# Side-chain replacements in a nanobody directed at TrbI

The nanobody examined here covered a largely helical surface of TrbI, a type-F conjugative transfer system protein from Enterobacteriaceae, where hydrophobic side chains lay among charged and polar ones. All structures and binding effects described were computed, and none was measured.

Target sequence: MATFILVSQLVMTMAGWGYLKVTTPEIVVFDMKGTIDLFKEQSARQSLDEEKAQRLTRRFNTALTDSLGDWQSSHNAILLVKPAVISEQTDITQEIRADIARRMQEGQ

Starting nanobody: QVQLVESGGGLAQAGGSLRLSCAASGRTLSDYVIAWFRQPPGKEREFVAAGSWSEGYTYYADSVKGRFTISRDNAKNTVYLQMNSLKPEDTAVYYCAATLIDFPADEEDFDYWGQGTQVTVSS

Computed backbone of the complex, before any changes:
């Protein structure tokens, strides 16, 4: 009786520990404001016509959304924006900006 | 005004390597996105690789990812394209281009272009 109860408790504890380790998402940070500001500033530095500015804006919004969504899906991650984070975390800003630029260039 | 001059093109065998250079004059490249395009014989010009010097990211077309590497030398105001594992389909005129647009999408987004350098890869 006591031996069975103790073994059952160890098994359930180990199963619970394993479940938490497998299901715990990675926490990463992204500079959302800085990235959007980079895009906004290109219109201020360049004399873009209205059609070109609208085209780039639509492609940028799609590229940003898809890049962040794909990162979260493929990495089982929780994405935080920089102003919300006090401690050091893995920063994916450059990786996401490169992926946005690639998607913009490929017409995705 | 920015003036771009490509160099380093030539003949290579499949599996070989070449390094292209894009020297800029007139202004430093620190605020620019610098890209490499190529025009294969009888085909439209296509994107190869680019980098943002202000933000530090680089990106590549799928056809060259893992084989080509873009880099820079700020002191020489020069961008490099290291081409490894060359294939006959990499044969093209390679162009260097520059823009102040941080997220360019099309060739028309690039304001400054070099004259091009021929790369030929034999089988």
């Amino acid at each position: 009786m006591a031996t069975f109860i103790l073994v059952s408790q160890l098994v359930m504890t180990m199963a619970g520990w394993g479940y938490l380790k497998v299901t715990t998402p990675e926490i990463v940070v992204f500079d959302m404001k800085g990235t959007i500001d980079l895009f906004k500033e290109q219109s201020a530095r360049q004399s873009l016509d209205e059609e070109k500015a609208q085209r780039l804006t639509r492609r940028f919004n799609t590229a940003l959304t898809d890049s962040l969504g794909d990162w979260q899906s493929s990495h089982n991650a929780i994405l935080l924006v920089k102003p919300a984070v006090i401690s050091e975390q893995t920063d994916i800003t450059q990786e996401i900006r490169a992926d946005i630029a690639r998607r913009m260039q490929e017409g995705q | 005004q920015v003036q771009l001059v490509e160099s380093g093109g030539g003949l290579a065998q499949a599996g070989g390597s070449l390094r292209l250079s894009c020297a800029a004059s007139g202004r430093t490249l620190s605020d620019y996105v610098i890209a490499w395009f190529r025009q294969p014989p009888g085909k439209e010009r296509e994107f190869v690789a680019a980098g943002s010097w202000s933000e530090g990211y680089t990106y590549y077309a799928d056809s060259v990812k893992g084989r080509f590497t873009i880099s820079r030398d700020n002191a020489k105001n020069t961008v490099y394209l290291q081409m490894n594992s060359l294939k006959p389909e990499d044969t093209a005129v390679y162009y260097c281009a520059a823009t102040l647009i941080d997220f360019p999408a099309d060739e028309e987004d690039f304001d400054y272009w070099g004259q091009g350098t021929q790369v030929t890869v034999s089988s």

Numbering runs sequentially along each chain, without an antibody scheme. Initially, the binder's CDR2 lay against target L38, Q94 and R97–Q105. CDR3 set F103 among hydrophobic target residues and directed acidic side chains toward target R45, K52, R55 and R59. Every replacement was made in the binder, and each candidate was compared with the baseline, the best design up to that point.

## 1. Y57F + P104S

Y57F + P104S was a poorer predicted binder than the starting design. In CDR2, Y57 had rested against target R97 and A98, while P104 in CDR3 had only grazed target M104 and Q105. The candidate could not be docked reliably, so the loss of the hydroxyl and the loss of proline's rigidity both remained possible causes.

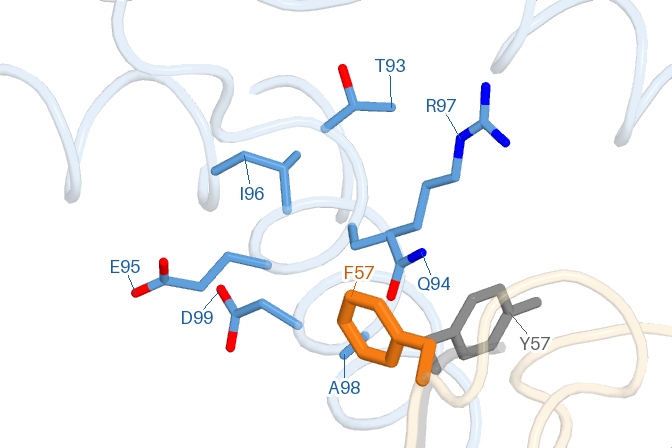
Y57F laid onto the earlier pose near target Q94, R97 and A98, with the old side chain gray, the new one orange and target residues blue, as in all close-ups. Here and below, any dashes link polar atoms that lie close in one sampled model; the text follows the consensus of the predictions, so the two can differ.

## 2. D102Y

With D102Y, the modelled interaction became much stronger. The CDR3 aspartate had touched target L38, formed a salt bridge with R45 and hydrogen-bonded to Q42 through the backbone. Tyrosine kept the backbone bond, lay against target L38, E41, Q42 and R45, and hydrogen-bonded to R45. Broad ring contact with a polar tip apparently suited this helix better than a compact charge. The candidate became the baseline.

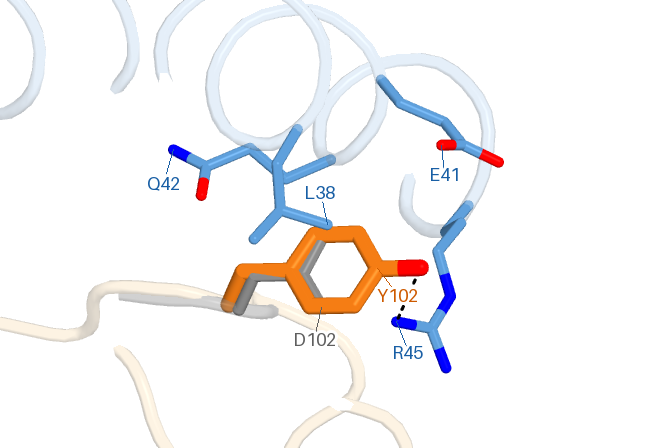
D102Y beside target L38, E41, Q42 and R45.

## 3. L100M + Y102F

L100M + Y102F scored below the baseline. Methionine kept the backbone hydrogen bond to target R45 but lost leucine's packing against it. Phenylalanine still met target L38, E41 and R45, but lacked the hydrogen bond to R45 and the packing against Q42. This suggested a role for the tyrosine hydroxyl, although methionine could also have been responsible.

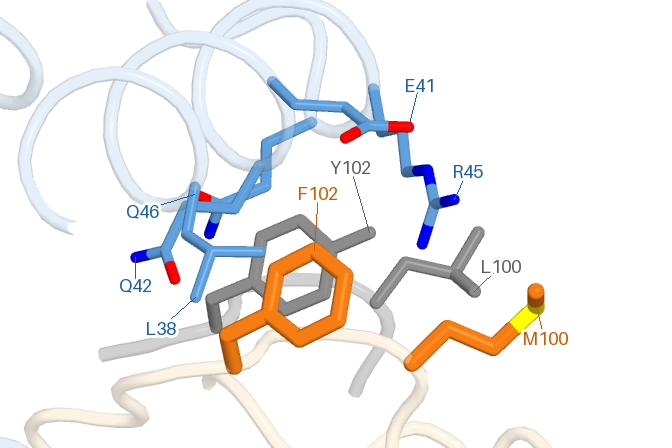
Y102F and L100M near target L38, E41, Q42, R45 and Q46.

## 4. L100N + E107L

The calculation favored L100N + E107L, and both CDR3 replacements entered the baseline. Asparagine retained the backbone bond to target R45 without leucine's packing, and position 107 had no persistent target contact before or after. The contacts therefore did not explain the gain, which could not be assigned to either replacement.

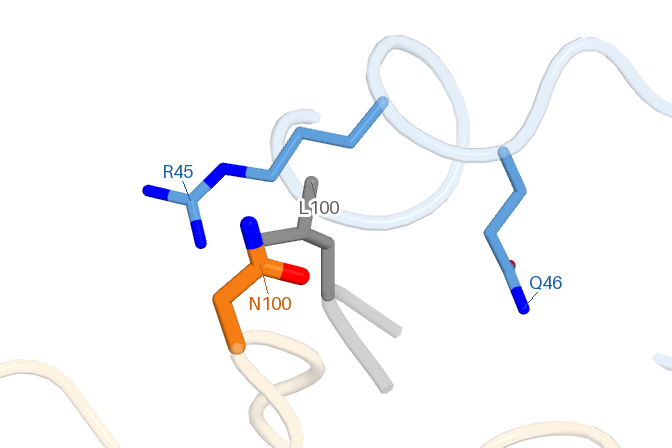
L100N beside target R45 and Q46.

## 5. P104M

P104M was predicted to bind far more weakly. The binder's proline had only brushed target A101, M104 and Q105, yet the methionine variant had no dependable pose. Because proline restricts the backbone, it may have held CDR3 in the shape that presented the neighboring F103.

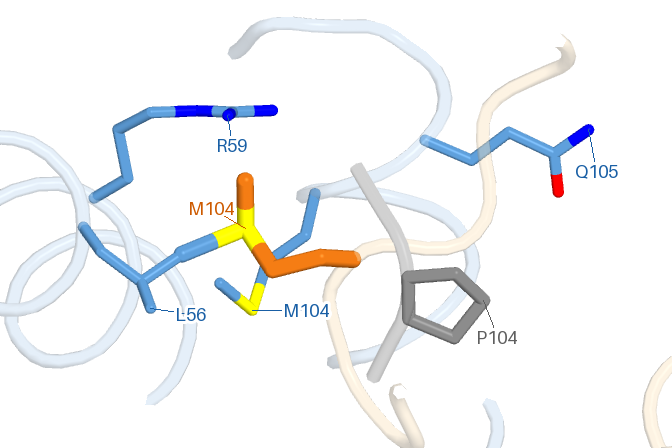
P104M near target L56, R59, M104 and Q105.

## 6. D109H

D109H was strongly disfavored by the calculation. In the baseline, this CDR3 aspartate had hydrogen-bonded to target Q46; with histidine, the binder's placement became uncertain. The loss of that bond, the loss of charge or the bulk of the ring could each have contributed.

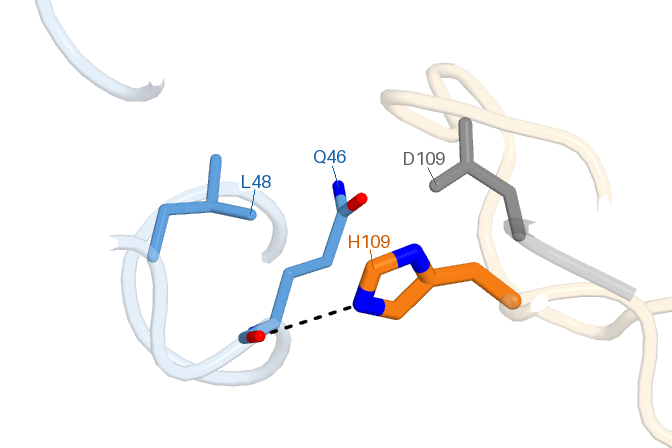
D109H near target Q46 and L48.

## 7. D111A

D111A left the modelled interaction essentially unchanged and was not retained. Neither side chain at this CDR3 position made lasting contact with the target, consistent with a charge that contributed little.

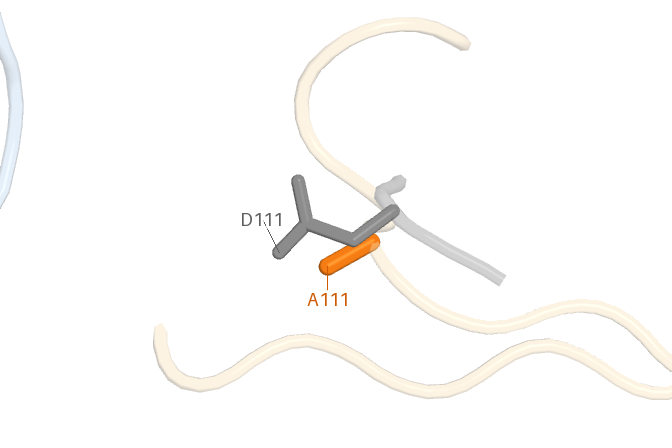
D111A, with no target residue close enough to be drawn.

## 8. L29I + D109S

L29I + D109S scored above the baseline and replaced it. Position 29, in CDR1, had no stable target contact with either residue. Serine at 109 only skimmed target Q46, giving up the hydrogen bond, and binder Y59 lost contact with target A98. These losses did not account for the gain, and neither replacement was tested alone. The bond to Q46 was evidently dispensable, however, which made bulk a likelier explanation for the histidine result.

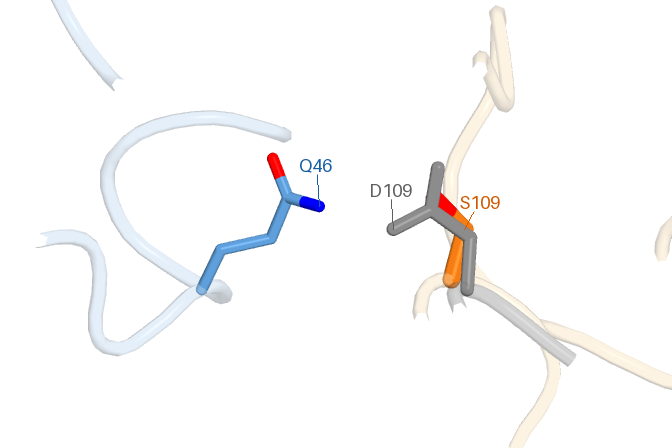
D109S beside target Q46.

## 9. Y57D + D106E

The modelled interaction weakened greatly with Y57D + D106E. Y57 had covered target R97 and A98, and D106 in CDR3 had formed a salt bridge with target K52. No trustworthy pose emerged. Aspartate removed an aromatic surface and glutamate lengthened a charged side chain, and either could have unsettled the fit.

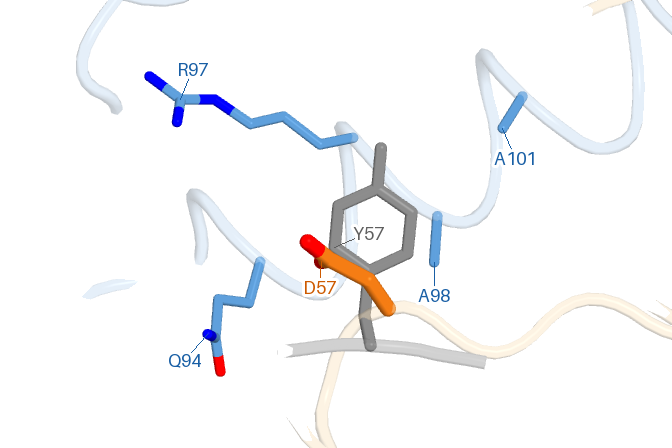
Y57D laid onto the earlier pose near target Q94, R97, A98 and A101.

## 10. Y57S + E108W

Y57S + E108W was a far poorer predicted binder. Serine removed the ring that had lain against target R97 and A98, while tryptophan put a bulky neutral group in place of the CDR3 glutamate paired with target K52. With no reliable pose, the new contacts were unknown, and the two effects could not be separated.

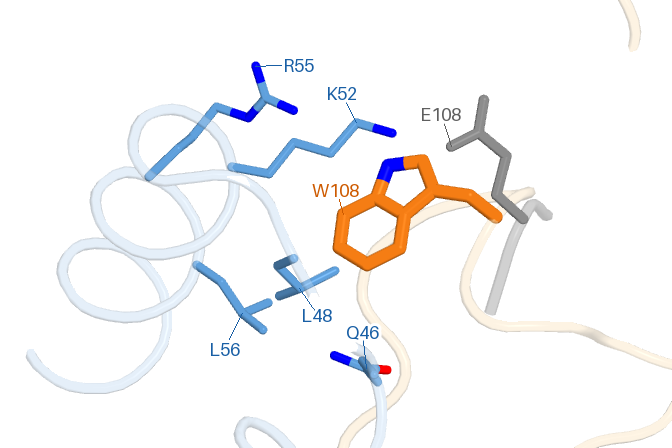
E108W near target Q46, L48, K52, R55 and L56.

## 11. E55A + N100Q

E55A + N100Q was predicted to bind more weakly. In CDR2, E55 had contacted target L38, made a backbone hydrogen bond to Q94 and formed a salt bridge with R97; alanine scarcely reached Q94 and R97. Glutamine at 100 preserved the backbone bond to target R45, while binder A105 lost contact with target M104. Removing the glutamate was a plausible cause, though not an isolated one.

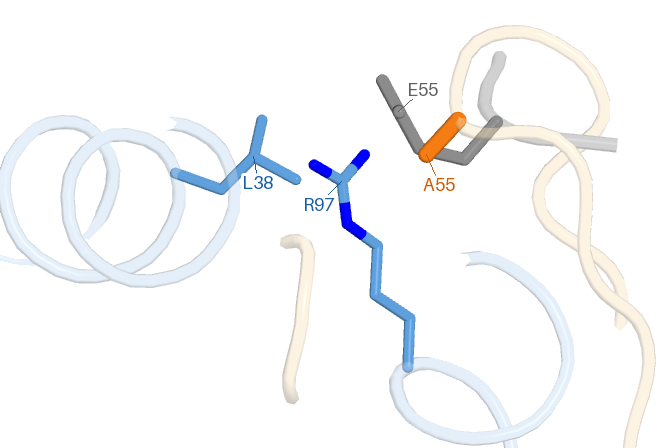
E55A near target L38 and R97.

## 12. Y57L + E108Q

Y57L + E108Q scored far below the baseline. Leucine still met target A98 but no longer R97, and neutral glutamine lost the salt bridge to target K52. Binder E55 also lost its interactions with target L38, Q94 and R97. The tyrosine ring may thus have helped to seat CDR2, although the missing charge could have mattered as well.

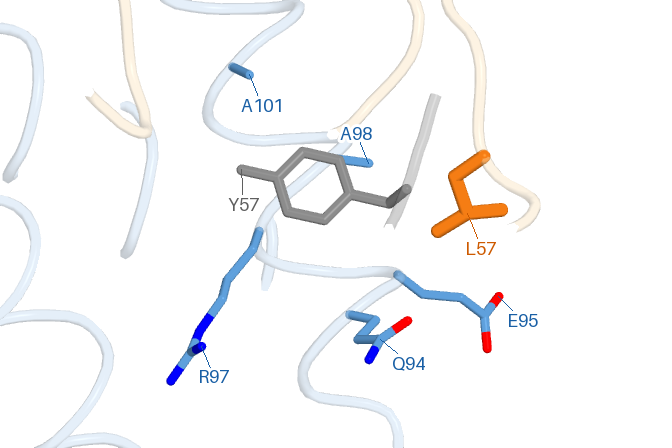
Y57L near target Q94, R97, A98 and A101.

## 13. F110N

The calculation heavily disfavored F110N. This CDR3 phenylalanine had made only marginal contact with target Q105, but the asparagine variant could not be placed with confidence. Direct contact hardly explained so large an effect; the ring may instead have supported the loop from within the nanobody.

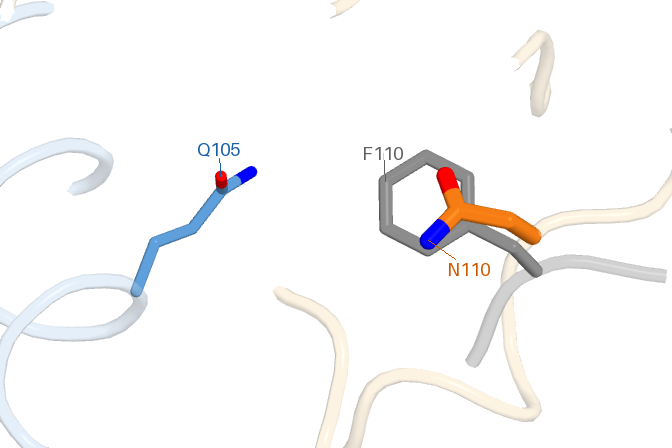
F110N near target Q105.

## 14. I101Y

I101Y made the modelled interaction much weaker. Like isoleucine, tyrosine at this CDR3 position lay against target Q42 and Q46. However, binder Y102 lost the hydrogen bonds it had been making to target E41 and R45, and binder E55 lost contact with target L38. The larger ring probably shifted its neighbors without gaining new partners.

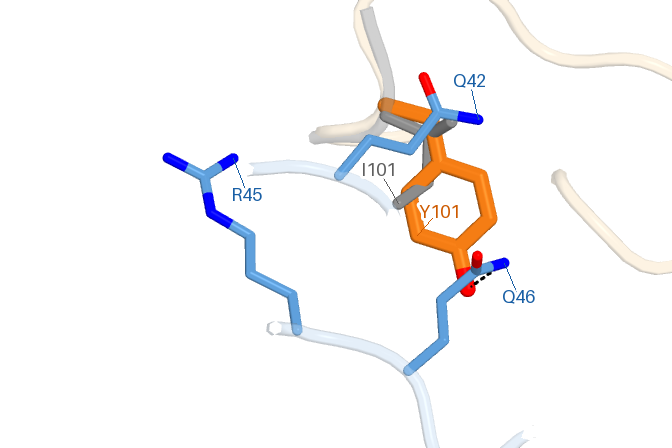
I101Y beside target Q42, R45 and Q46.

## 15. E55D + Y57A

E55D + Y57A was disfavored by the calculation. The shorter aspartate merely grazed target Q94 and lost the salt bridge to R97, while alanine met Q94 instead of R97 and A98. Binder Y59 regained target A98, and binder Y102 reached target R97 but lost its packing against E41 and its hydrogen bonds to E41 and R45. Shortening both CDR2 side chains seemed to have shifted the interface, so preserving the charge was not enough in this pair.

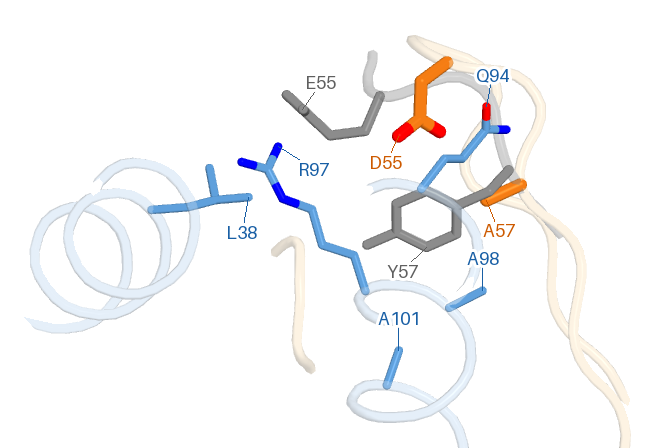
Y57A and E55D near target L38, Q94, R97, A98 and A101.

## 16. N100A

N100A was a poorer predicted binder. Alanine kept the backbone hydrogen bond to target R45, so the contacts offered no explanation. Asparagine's side chain might have influenced the shape of the loop.

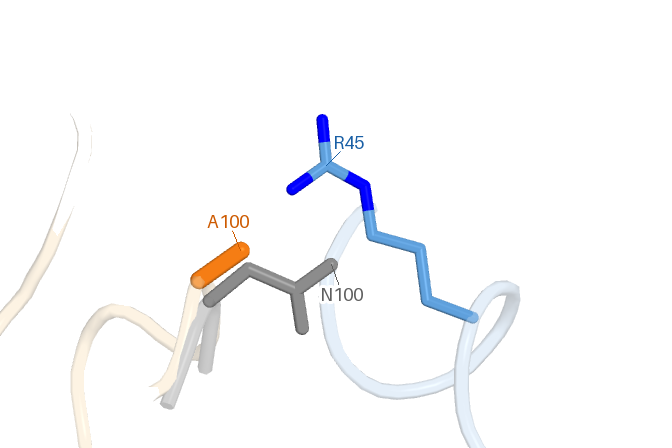
N100A beside target R45.

## The final design and what the predictions favored

The best design was candidate 8, which carried L29I + L100N + D102Y + E107L + D109S. It had a confidently modelled interface and was predicted to bind far more tightly than the starting nanobody.

Final nanobody: QVQLVESGGGLAQAGGSLRLSCAASGRTISDYVIAWFRQPPGKEREFVAAGSWSEGYTYYADSVKGRFTISRDNAKNTVYLQMNSLKPEDTAVYYCAATNIYFPADLESFDYWGQGTQVTVSS

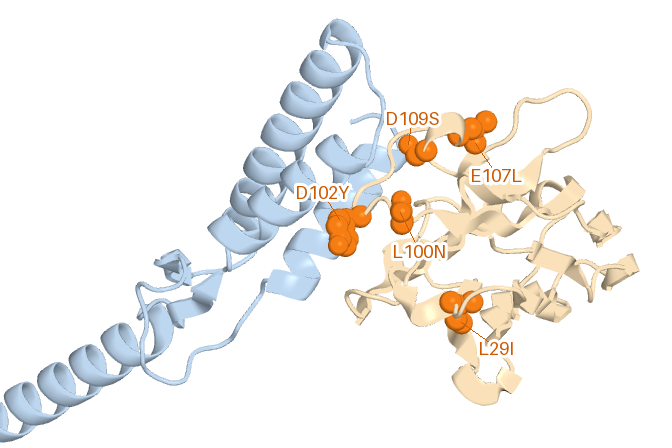
The final complex, with the target pale blue, the binder pale orange and side chains that differ from the start as orange spheres.

The predictions favored an aromatic center in CDR3. Binder F103, never varied, lay among target L38, F39, F60, I100 and A101. Beside it, tyrosine at 102 gave the only gain traceable to a single replacement, combining ring contact with hydrogen bonds to target E41 and R45. Isoleucine was preferred to tyrosine at binder position 101, and asparagine to alanine at 100.

Around this center, the calculation favored keeping the binder's long acidic E55 and aromatic Y57 against target R97, and its acidic D106 and E108 near target K52, although these positions were only changed in paired replacements. The predictions argued against a bulky histidine at binder position 109, where a small serine was accommodated, and against replacing binder P104 or F110, whose light contacts with the target understated their apparent structural value.